# Mutations of a nanobody modelled against a DUF4258 protein

The target was a DUF4258 domain-containing protein from the Bacteroidota/Chlorobiota group.

Target sequence: MPPPGGRHLGRRRNRGASERPDGIPMQSRLKLRRHAQERRFKRDIRRDEIREVLENGEVIEERPEATPFPKYTMLGWTRYGSRPLHVVAADDEQKDVTYVLTVYEPDPDLWTDDFREKRD

Starting nanobody, numbered sequentially rather than by an antibody scheme: QVQLVESGGGLVQPGGSLRLSCAASRSSFRILRMGWYRQAPGKERESVASHWPLGSTNYADSVKGRFTISRDNAKNTVYLQMNSLKPEDTAVYYCTTRLFLNARLSWGQGTQVTVSS

Modelled complex:
């Protein structure tokens, strides 16, 4: 059975002795770019809603070849399924960071009923 | 949380072909970013191919034109078709997945591919 190389098997399994100076297992860090932070405040979008979309949502647009980091748009539903959100993000895999580039509640006049595609 | 089981490795002559399979243990398979890495003895692990939920693929330059990654959502399985194999392709091949937001890869146990006369 090959070892997992330089990566740990789980985020919290071997607590304490990981690569962390403090011994605390690290989850992926979520960093909102300045424009996303400004937009989320204006639109009353909470950080935990963004996290929910990224954890449990669905990809509706993807550019894995984007530089410097792979990019994608996630669709998810918050507030007990009543609020659609689109989160545009990019992953820095080496640093375990997900950057949020923008976030918005998609306009139903501009998007199909399932919010996966733009209307013409 | 996602369990990945690779199969299809083995010994093959140069110029030959193998198809690797990776079965995932979750019904959310269609939304996973799937990939293959490999590690040869004494070398660093490298990305070989990736397949994203909407069908985008990416390949290492060393395998372009020879390897093809594909996905069958009905079987929760990703494949790596490896053609025109060379001794330099000898490595342990790992199936990988990555949940969004969780930047760390999840890894399978690996399957050995040996290309030798």

Every structure and effect reported here came from computational prediction, not from measurement.

## Trial 1. Arg104Ser

According to the prediction, Arg104Ser made the binder no better or worse at holding the target. In CDR3, Arg104 had lacked a stable partner. Serine rested against target Pro25, but the pose shifted and contacts with target Leu30, Val59 and Glu62 were lost elsewhere. The starting design remained the template.

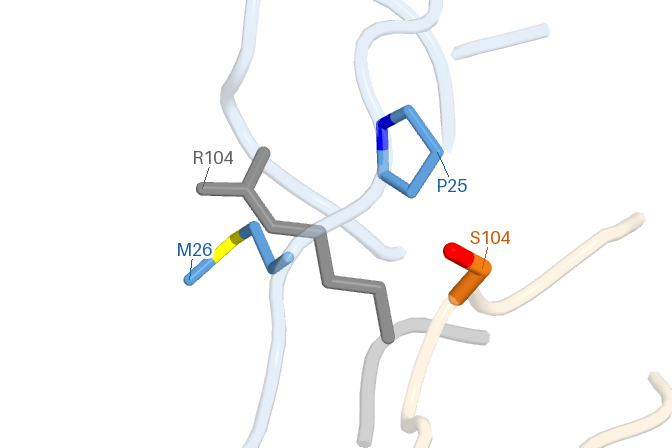
Arg104Ser near target Pro25 and Met26, with the old binder superposed on the new pose (old side chain gray, new orange, target blue). These views use one predicted model apiece and draw its polar contacts as dashes; the discussion ignores those that don't recur across predictions.

## Trial 2. Ser56Asp/Arg98Glu

The Ser56Asp/Arg98Glu variant was predicted to be far less able to bind and was discarded. Ser56 in CDR2 had hydrogen-bonded to target Glu62, and Arg98 in CDR3 had formed a salt bridge with target Glu93. The variant could not be placed reliably on the target. Both mutations put acids where target acids had been engaged, suggesting repulsion, although their effects were not separated.

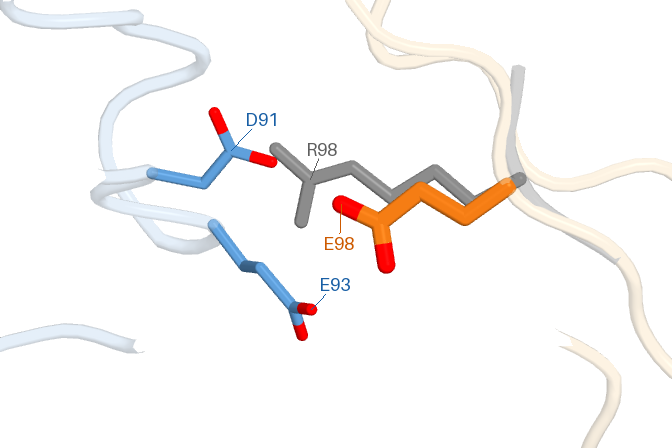
Arg98Glu superposed on the earlier pose, with target Asp91 and Glu93.

## Trial 3. Ser56Asp

The computed outcome of Ser56Asp alone was a loss of binding, and the template was kept. Serine had hydrogen-bonded to target Glu62 through both backbone and side chain and lain against target Pro64. Aspartate maintained none of these contacts, and the shifted pose also broke the bridge from binder Arg98 to target Glu93. A carboxylate was probably unwelcome beside the glutamate.

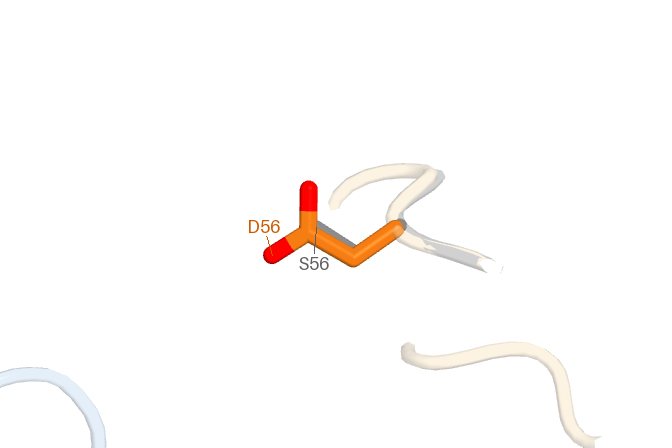
Ser56Asp, with the old binder superposed on the new pose and no target residue close enough to draw.

## Trial 4. Phe100Tyr

Phe100Tyr weakened the binder's predicted hold and was not retained. Both rings at this CDR3 position contacted target Val59, Tyr72 and Met74. The pose moved, linking binder Arg33 and Tyr37 to target Glu93 but removing CDR2 contacts with target Val59 and Glu62. The added hydroxyl may have been hard to accommodate in this largely nonpolar patch.

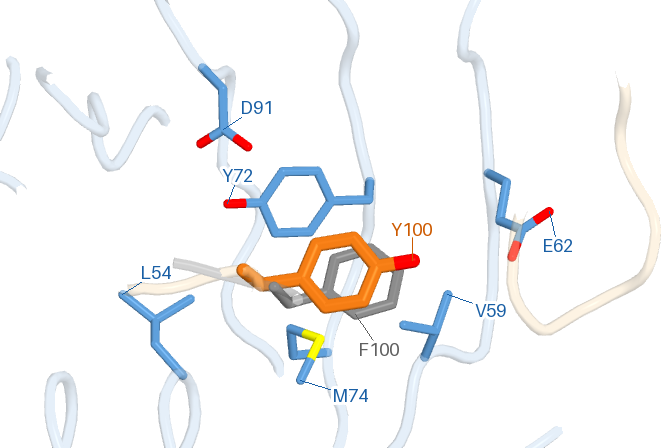
Phe100Tyr among target Leu54, Val59, Glu62, Tyr72, Met74 and Asp91.

## Trial 5. Leu105Thr

The Leu105Thr variant was expected to be better able to bind and became the template. Leucine at this CDR3 position had made no lasting contact, whereas threonine hydrogen-bonded to the backbone of target Glu93 and to target Asp96. As the pose adjusted, binder Arg33 and framework Tyr37 also engaged target Glu93, at the expense of some CDR2 contacts. A small hydroxyl-bearing side chain apparently suited this acidic region.

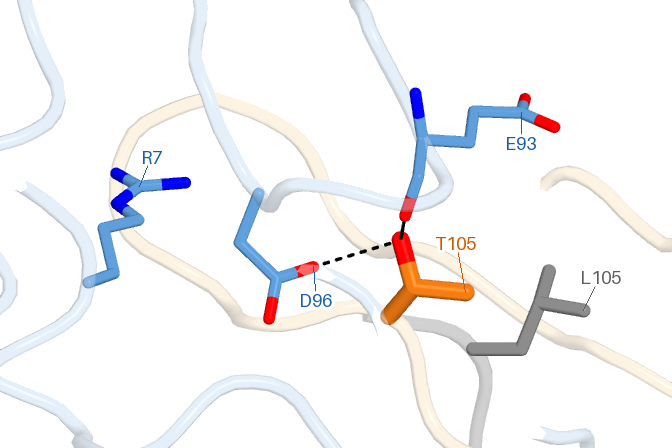
Leu105Thr with target Arg7, Glu93 and Asp96.

## Trial 6. Thr105Ile

The modelled outcome of Thr105Ile was a loss of binding, so threonine stayed. Isoleucine is also β-branched but has no hydroxyl. The hydrogen bonds to target Glu93 and Asp96 disappeared, as did the links from binder Arg33 and Tyr37 to target Glu93. This suggested that branching alone did not account for threonine's advantage.

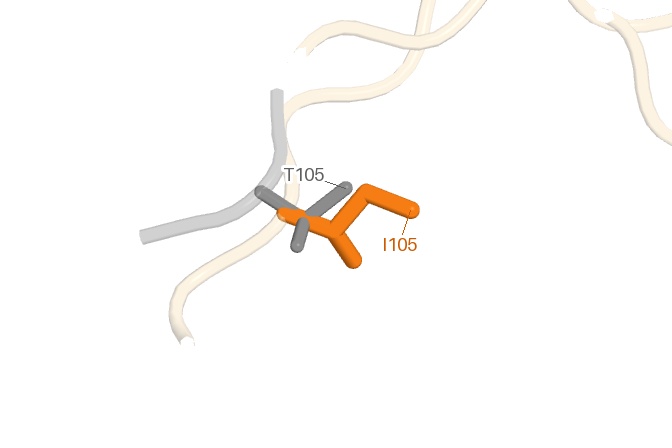
Thr105Ile, with the old binder superposed on the new pose and no target residue within drawing range.

## Trial 7. Pro53Ser

According to the prediction, Pro53Ser made the binder better at holding the target, and it was carried forward. Proline in CDR2 had only grazed Glu62 on a target strand, while serine hydrogen-bonded to it through backbone and side chain. Replacing proline frees a backbone NH, a plausible source of the gain. The pose also shifted, bringing binder Leu32 against target Tyr72 and breaking a bridge between binder Arg98 and target Asp96.

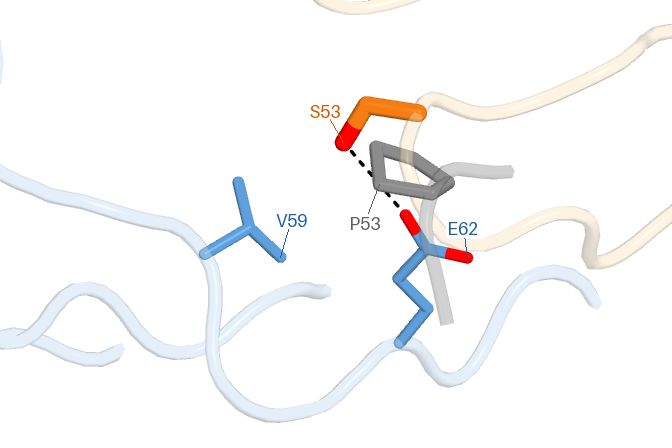
Pro53Ser beside target Val59 and Glu62.

## Trial 8. Arg30Tyr/Arg33Ala

The Arg30Tyr/Arg33Ala variant was predicted to be much less able to bind and was dropped. In CDR1, Arg30 had hydrogen-bonded to the backbone of target Gly57, and Arg33 had formed salt bridges with target Asp91 and Glu93. Tyrosine merely brushed target Val59, and alanine found no stable partner. Removing positive charge from opposite an acidic surface probably hurt, but the pair did not reveal which mutation mattered more.

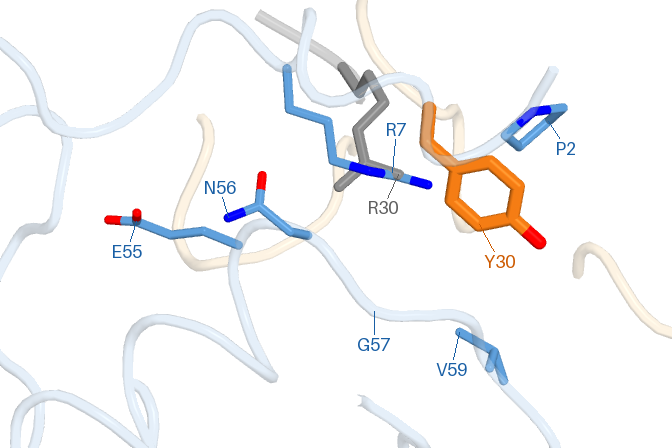
Arg30Tyr with target Pro2, Arg7, Glu55, Asn56, Gly57 and Val59.

## Trial 9. Ser56Asp

On the current template, the computed outcome of Ser56Asp was a large loss of binding, and it was again rejected. Serine's contacts with target Glu62 and Pro64 vanished, and the binder adopted a different pose. The intervening mutations had not relieved the likely charge conflict.

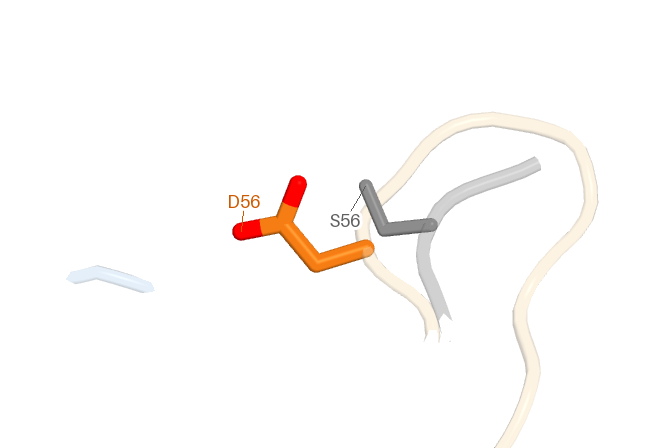
Ser56Asp, with the old binder superposed on the new pose and no target residue near enough to show.

## Trial 10. Phe29Pro

Phe29Pro left the binder's predicted hold about the same, and the template was unchanged. The CDR1 phenylalanine had made only glancing contact with target Pro25, and proline had no persistent partner. The position appeared peripheral to the interface.

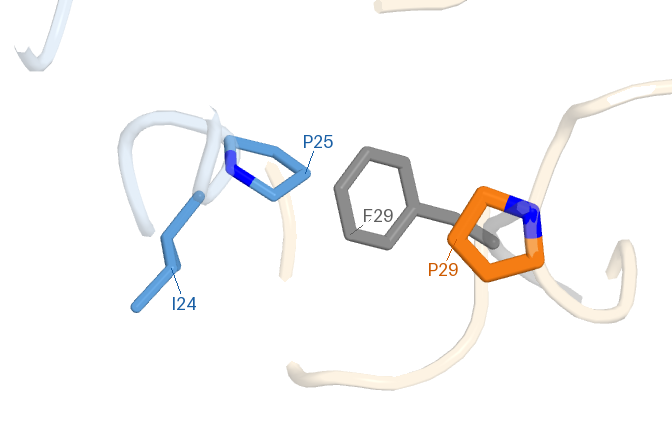
Phe29Pro near target Ile24 and Pro25.

## Trial 11. Asn58Tyr/Ala103Leu

The Asn58Tyr/Ala103Leu variant was expected to be better able to bind and became the template. In CDR2, Tyr58 gave up asparagine's hydrogen bond to the backbone of target Pro64 but lay across both Pro64 and Glu65. In CDR3, alanine had skimmed target residues 25 to 28, whereas Leu103 nestled against target Met26, Leu54, Glu55 and Thr98 and formed a backbone hydrogen bond with target Arg29. Greater burial of nonpolar surface could explain the gain, although neither mutation was tested alone.

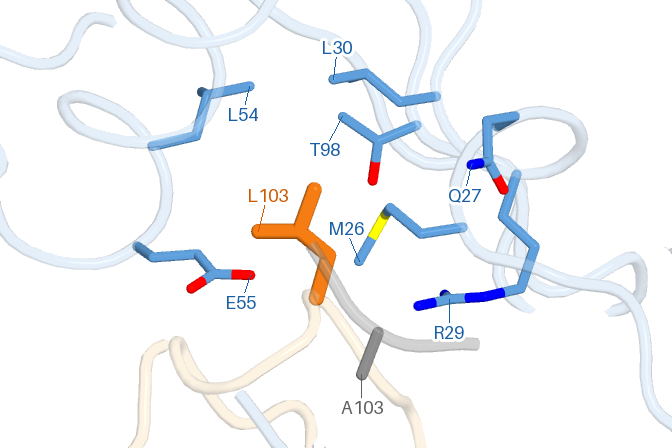
Ala103Leu among target Met26, Gln27, Arg29, Leu30, Leu54, Glu55 and Thr98.

## Trial 12. Ser53Asp/Tyr58Arg

The modelled outcome of Ser53Asp/Tyr58Arg was no real change in binding, and neither mutation was kept. Asp53 retained the backbone hydrogen bond to target Glu62 but replaced serine's side-chain bond with a nearby like charge. Arg58 covered target Pro64 and Glu65 as tyrosine had, adding a hydrogen bond to the Pro64 backbone. Either both were tolerated or their effects cancelled.

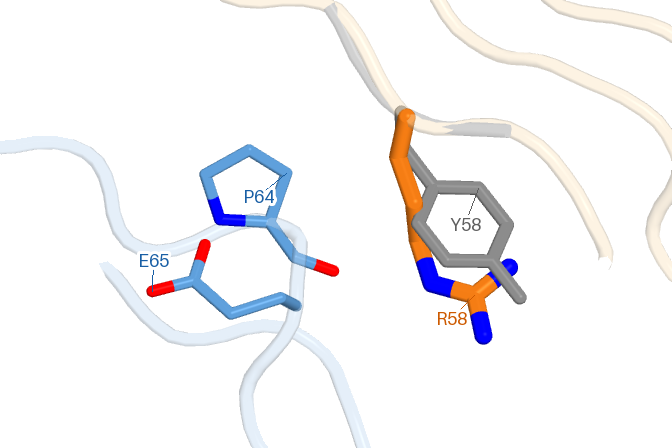
Tyr58Arg against target Pro64 and Glu65.

## Trial 13. Thr105Asp

According to the prediction, Thr105Asp made the binder far worse at holding the target, so the template stood. Aspartate still touched target Glu93 but lost threonine's hydrogen bonds to it and to target Asp96. The pose shifted, and binder Arg104 lost its salt bridge to target Asp96. Together with the leucine and isoleucine results, this implied that the site favored a neutral hydrogen-bond donor.

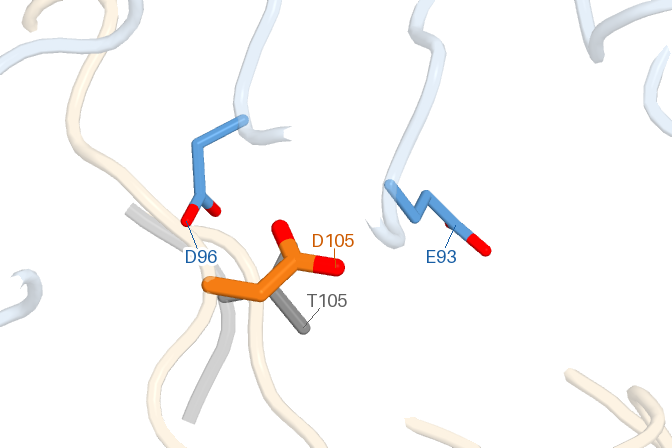
Thr105Asp beside target Glu93 and Asp96.

## Trial 14. Tyr58Arg/Phe100Asn

The Tyr58Arg/Phe100Asn variant was predicted to be less able to bind and was set aside. Arg58 again bonded to the backbone of target Pro64, this time touching target Pro70 instead of Glu65. Asn100 gained a hydrogen bond to the backbone of target Glu55 but gave up phenylalanine's contacts with target Val59 and Met74. That lost hydrophobic packing was a plausible cause, though not an isolated one.

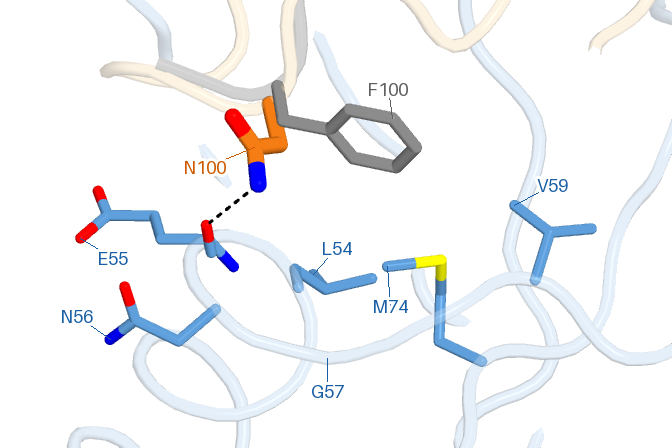
Phe100Asn with target Leu54, Glu55, Asn56, Gly57, Val59 and Met74.

## Trial 15. Thr57Phe/Arg98Leu

The computed outcome of Thr57Phe/Arg98Leu was a large loss of binding, and the pair was discarded. At CDR2 position 57, either side chain only grazed target Pro64. Binder Arg98 had hydrogen-bonded to target Tyr72 and Thr98 and formed a salt bridge with target Asp91, whereas leucine scarcely reached target Asp91 and Glu93. Losing this polar network was the likelier explanation, but an effect of Phe57 could not be excluded.

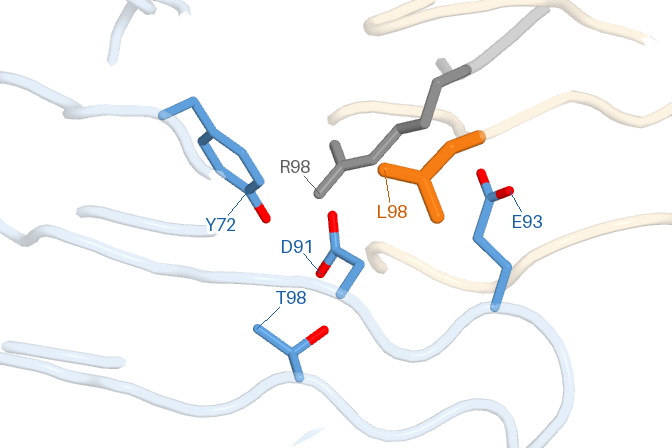
Arg98Leu near target Tyr72, Asp91, Glu93 and Thr98.

## Trial 16. Arg33Asp

Arg33Asp greatly weakened the binder's predicted hold and was not retained. The salt bridges to target Asp91 and Glu93 disappeared, and aspartate formed no stable replacement. In the shifted pose, framework Tyr37 and Arg45 also lost contacts with the target's Glu93–Gln94 loop. Charge reversal probably turned attraction into repulsion.

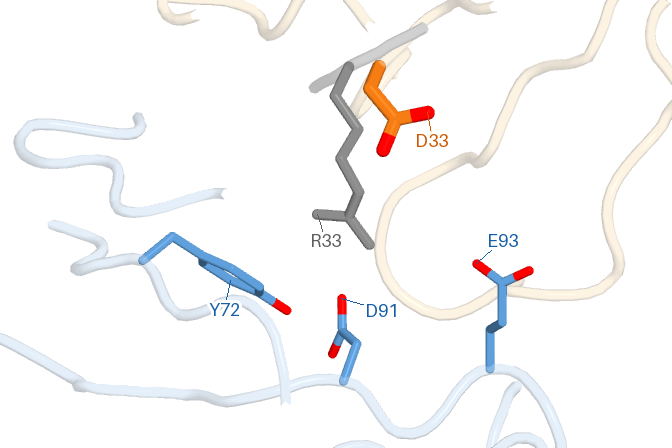
Arg33Asp with target Tyr72, Asp91 and Glu93.

## Trial 17. Arg33Glu

The Arg33Glu variant was expected to be far less able to bind, and arginine stayed. Glutamate also failed to engage target Asp91 and Glu93, and the same framework contacts were lost, although binder Arg98 gained a bridge to target Glu93. The longer acid offered no rescue, consistent with a need for positive charge.

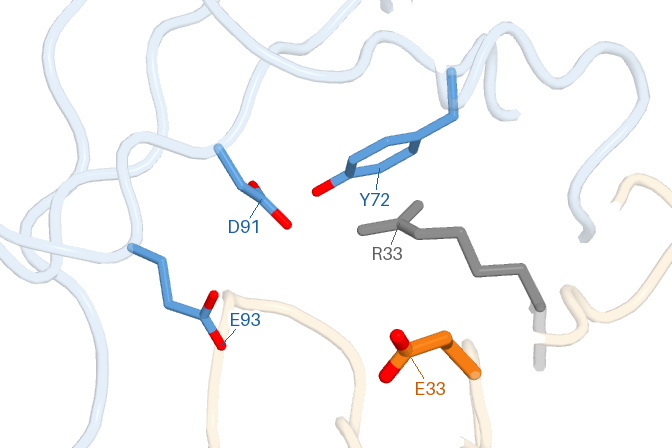
Arg33Glu with target Tyr72, Asp91 and Glu93.

## Trial 18. Gly55Asp/Ser56Gln

The modelled outcome of Gly55Asp/Ser56Gln was no real change in binding, so the template was kept. In CDR2, Asp55 stayed at the fringe of target Glu62, as glycine had. Gln56 lost serine's hydrogen bonds but still lay against target Glu62 and Pro64, while CDR3 gained hydrogen bonds to the backbone of target Pro25 and Met26. Serine's bonds thus seemed dispensable in this setting, pointing to charge as the problem with Asp56.

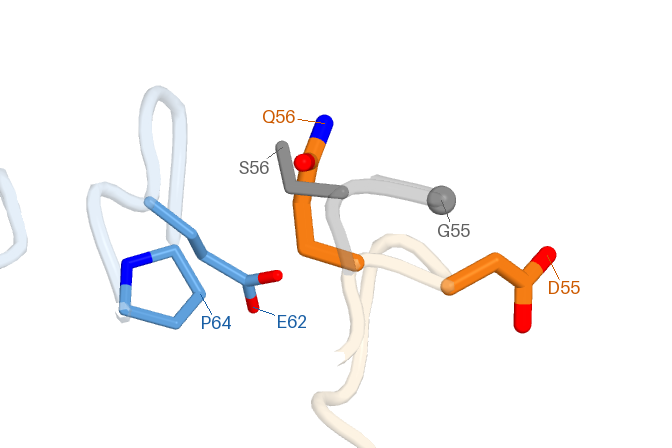
Gly55Asp/Ser56Gln beside target Glu62 and Pro64.

## Trial 19. Ser53Ile

According to the prediction, Ser53Ile made the binder no better or worse at holding the target, and it was not adopted. Isoleucine exchanged serine's side-chain bond to target Glu62 for packing against target Val59. Serine, aspartate and isoleucine all made the backbone hydrogen bond to Glu62 that proline had lacked, suggesting that this bond mattered more than the side chain.

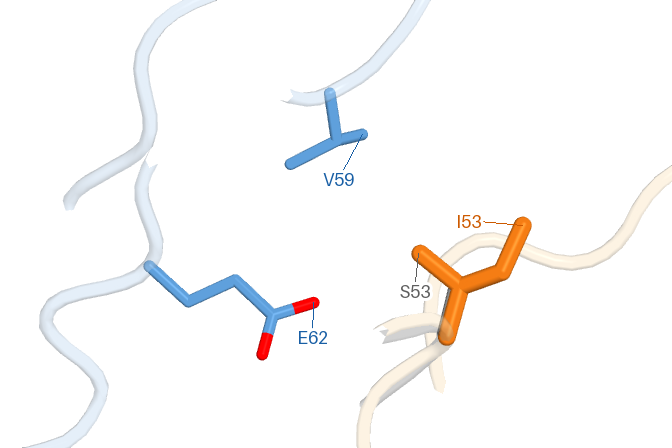
Ser53Ile beside target Val59 and Glu62.

## Final design and target preferences

The best design was the template from trial 11, carrying Pro53Ser/Asn58Tyr/Ala103Leu/Leu105Thr. It was predicted to bind far better than the starting nanobody, with a confidently modelled interface.

Final sequence: QVQLVESGGGLVQPGGSLRLSCAASRSSFRILRMGWYRQAPGKERESVASHWSLGSTYYADSVKGRFTISRDNAKNTVYLQMNSLKPEDTAVYYCTTRLFLNLRTSWGQGTQVTVSS

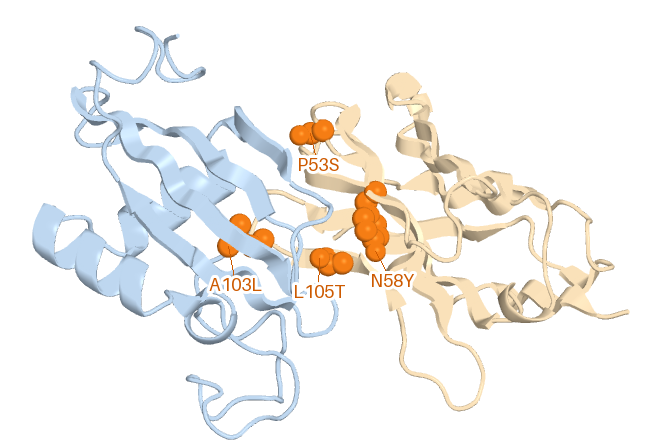
The final complex, with the target pale blue, the binder pale orange and side chains differing from the start as orange spheres.

At the target's acidic Asp91, Glu93 and Asp96, the predictions favored arginine at binder position 33 and a small neutral donor, threonine, at 105. Arginine also appeared preferable at 98, although it was only replaced in paired mutations. Along the target strand bearing Glu62, they favored a free backbone NH at binder position 53 and an uncharged residue at 56, flanked by Trp52 and Leu54, which were never varied.

Nonpolar packing completed the interface, with binder Phe100 against target Val59 and Met74, Leu103 against target Met26 and Leu54, and Tyr58 over target Pro64. The last two were favored only as a pair. The predictions argued against acids at binder positions 33, 56 and 105, aliphatic side chains at 105, proline at 53 and added polarity at 100.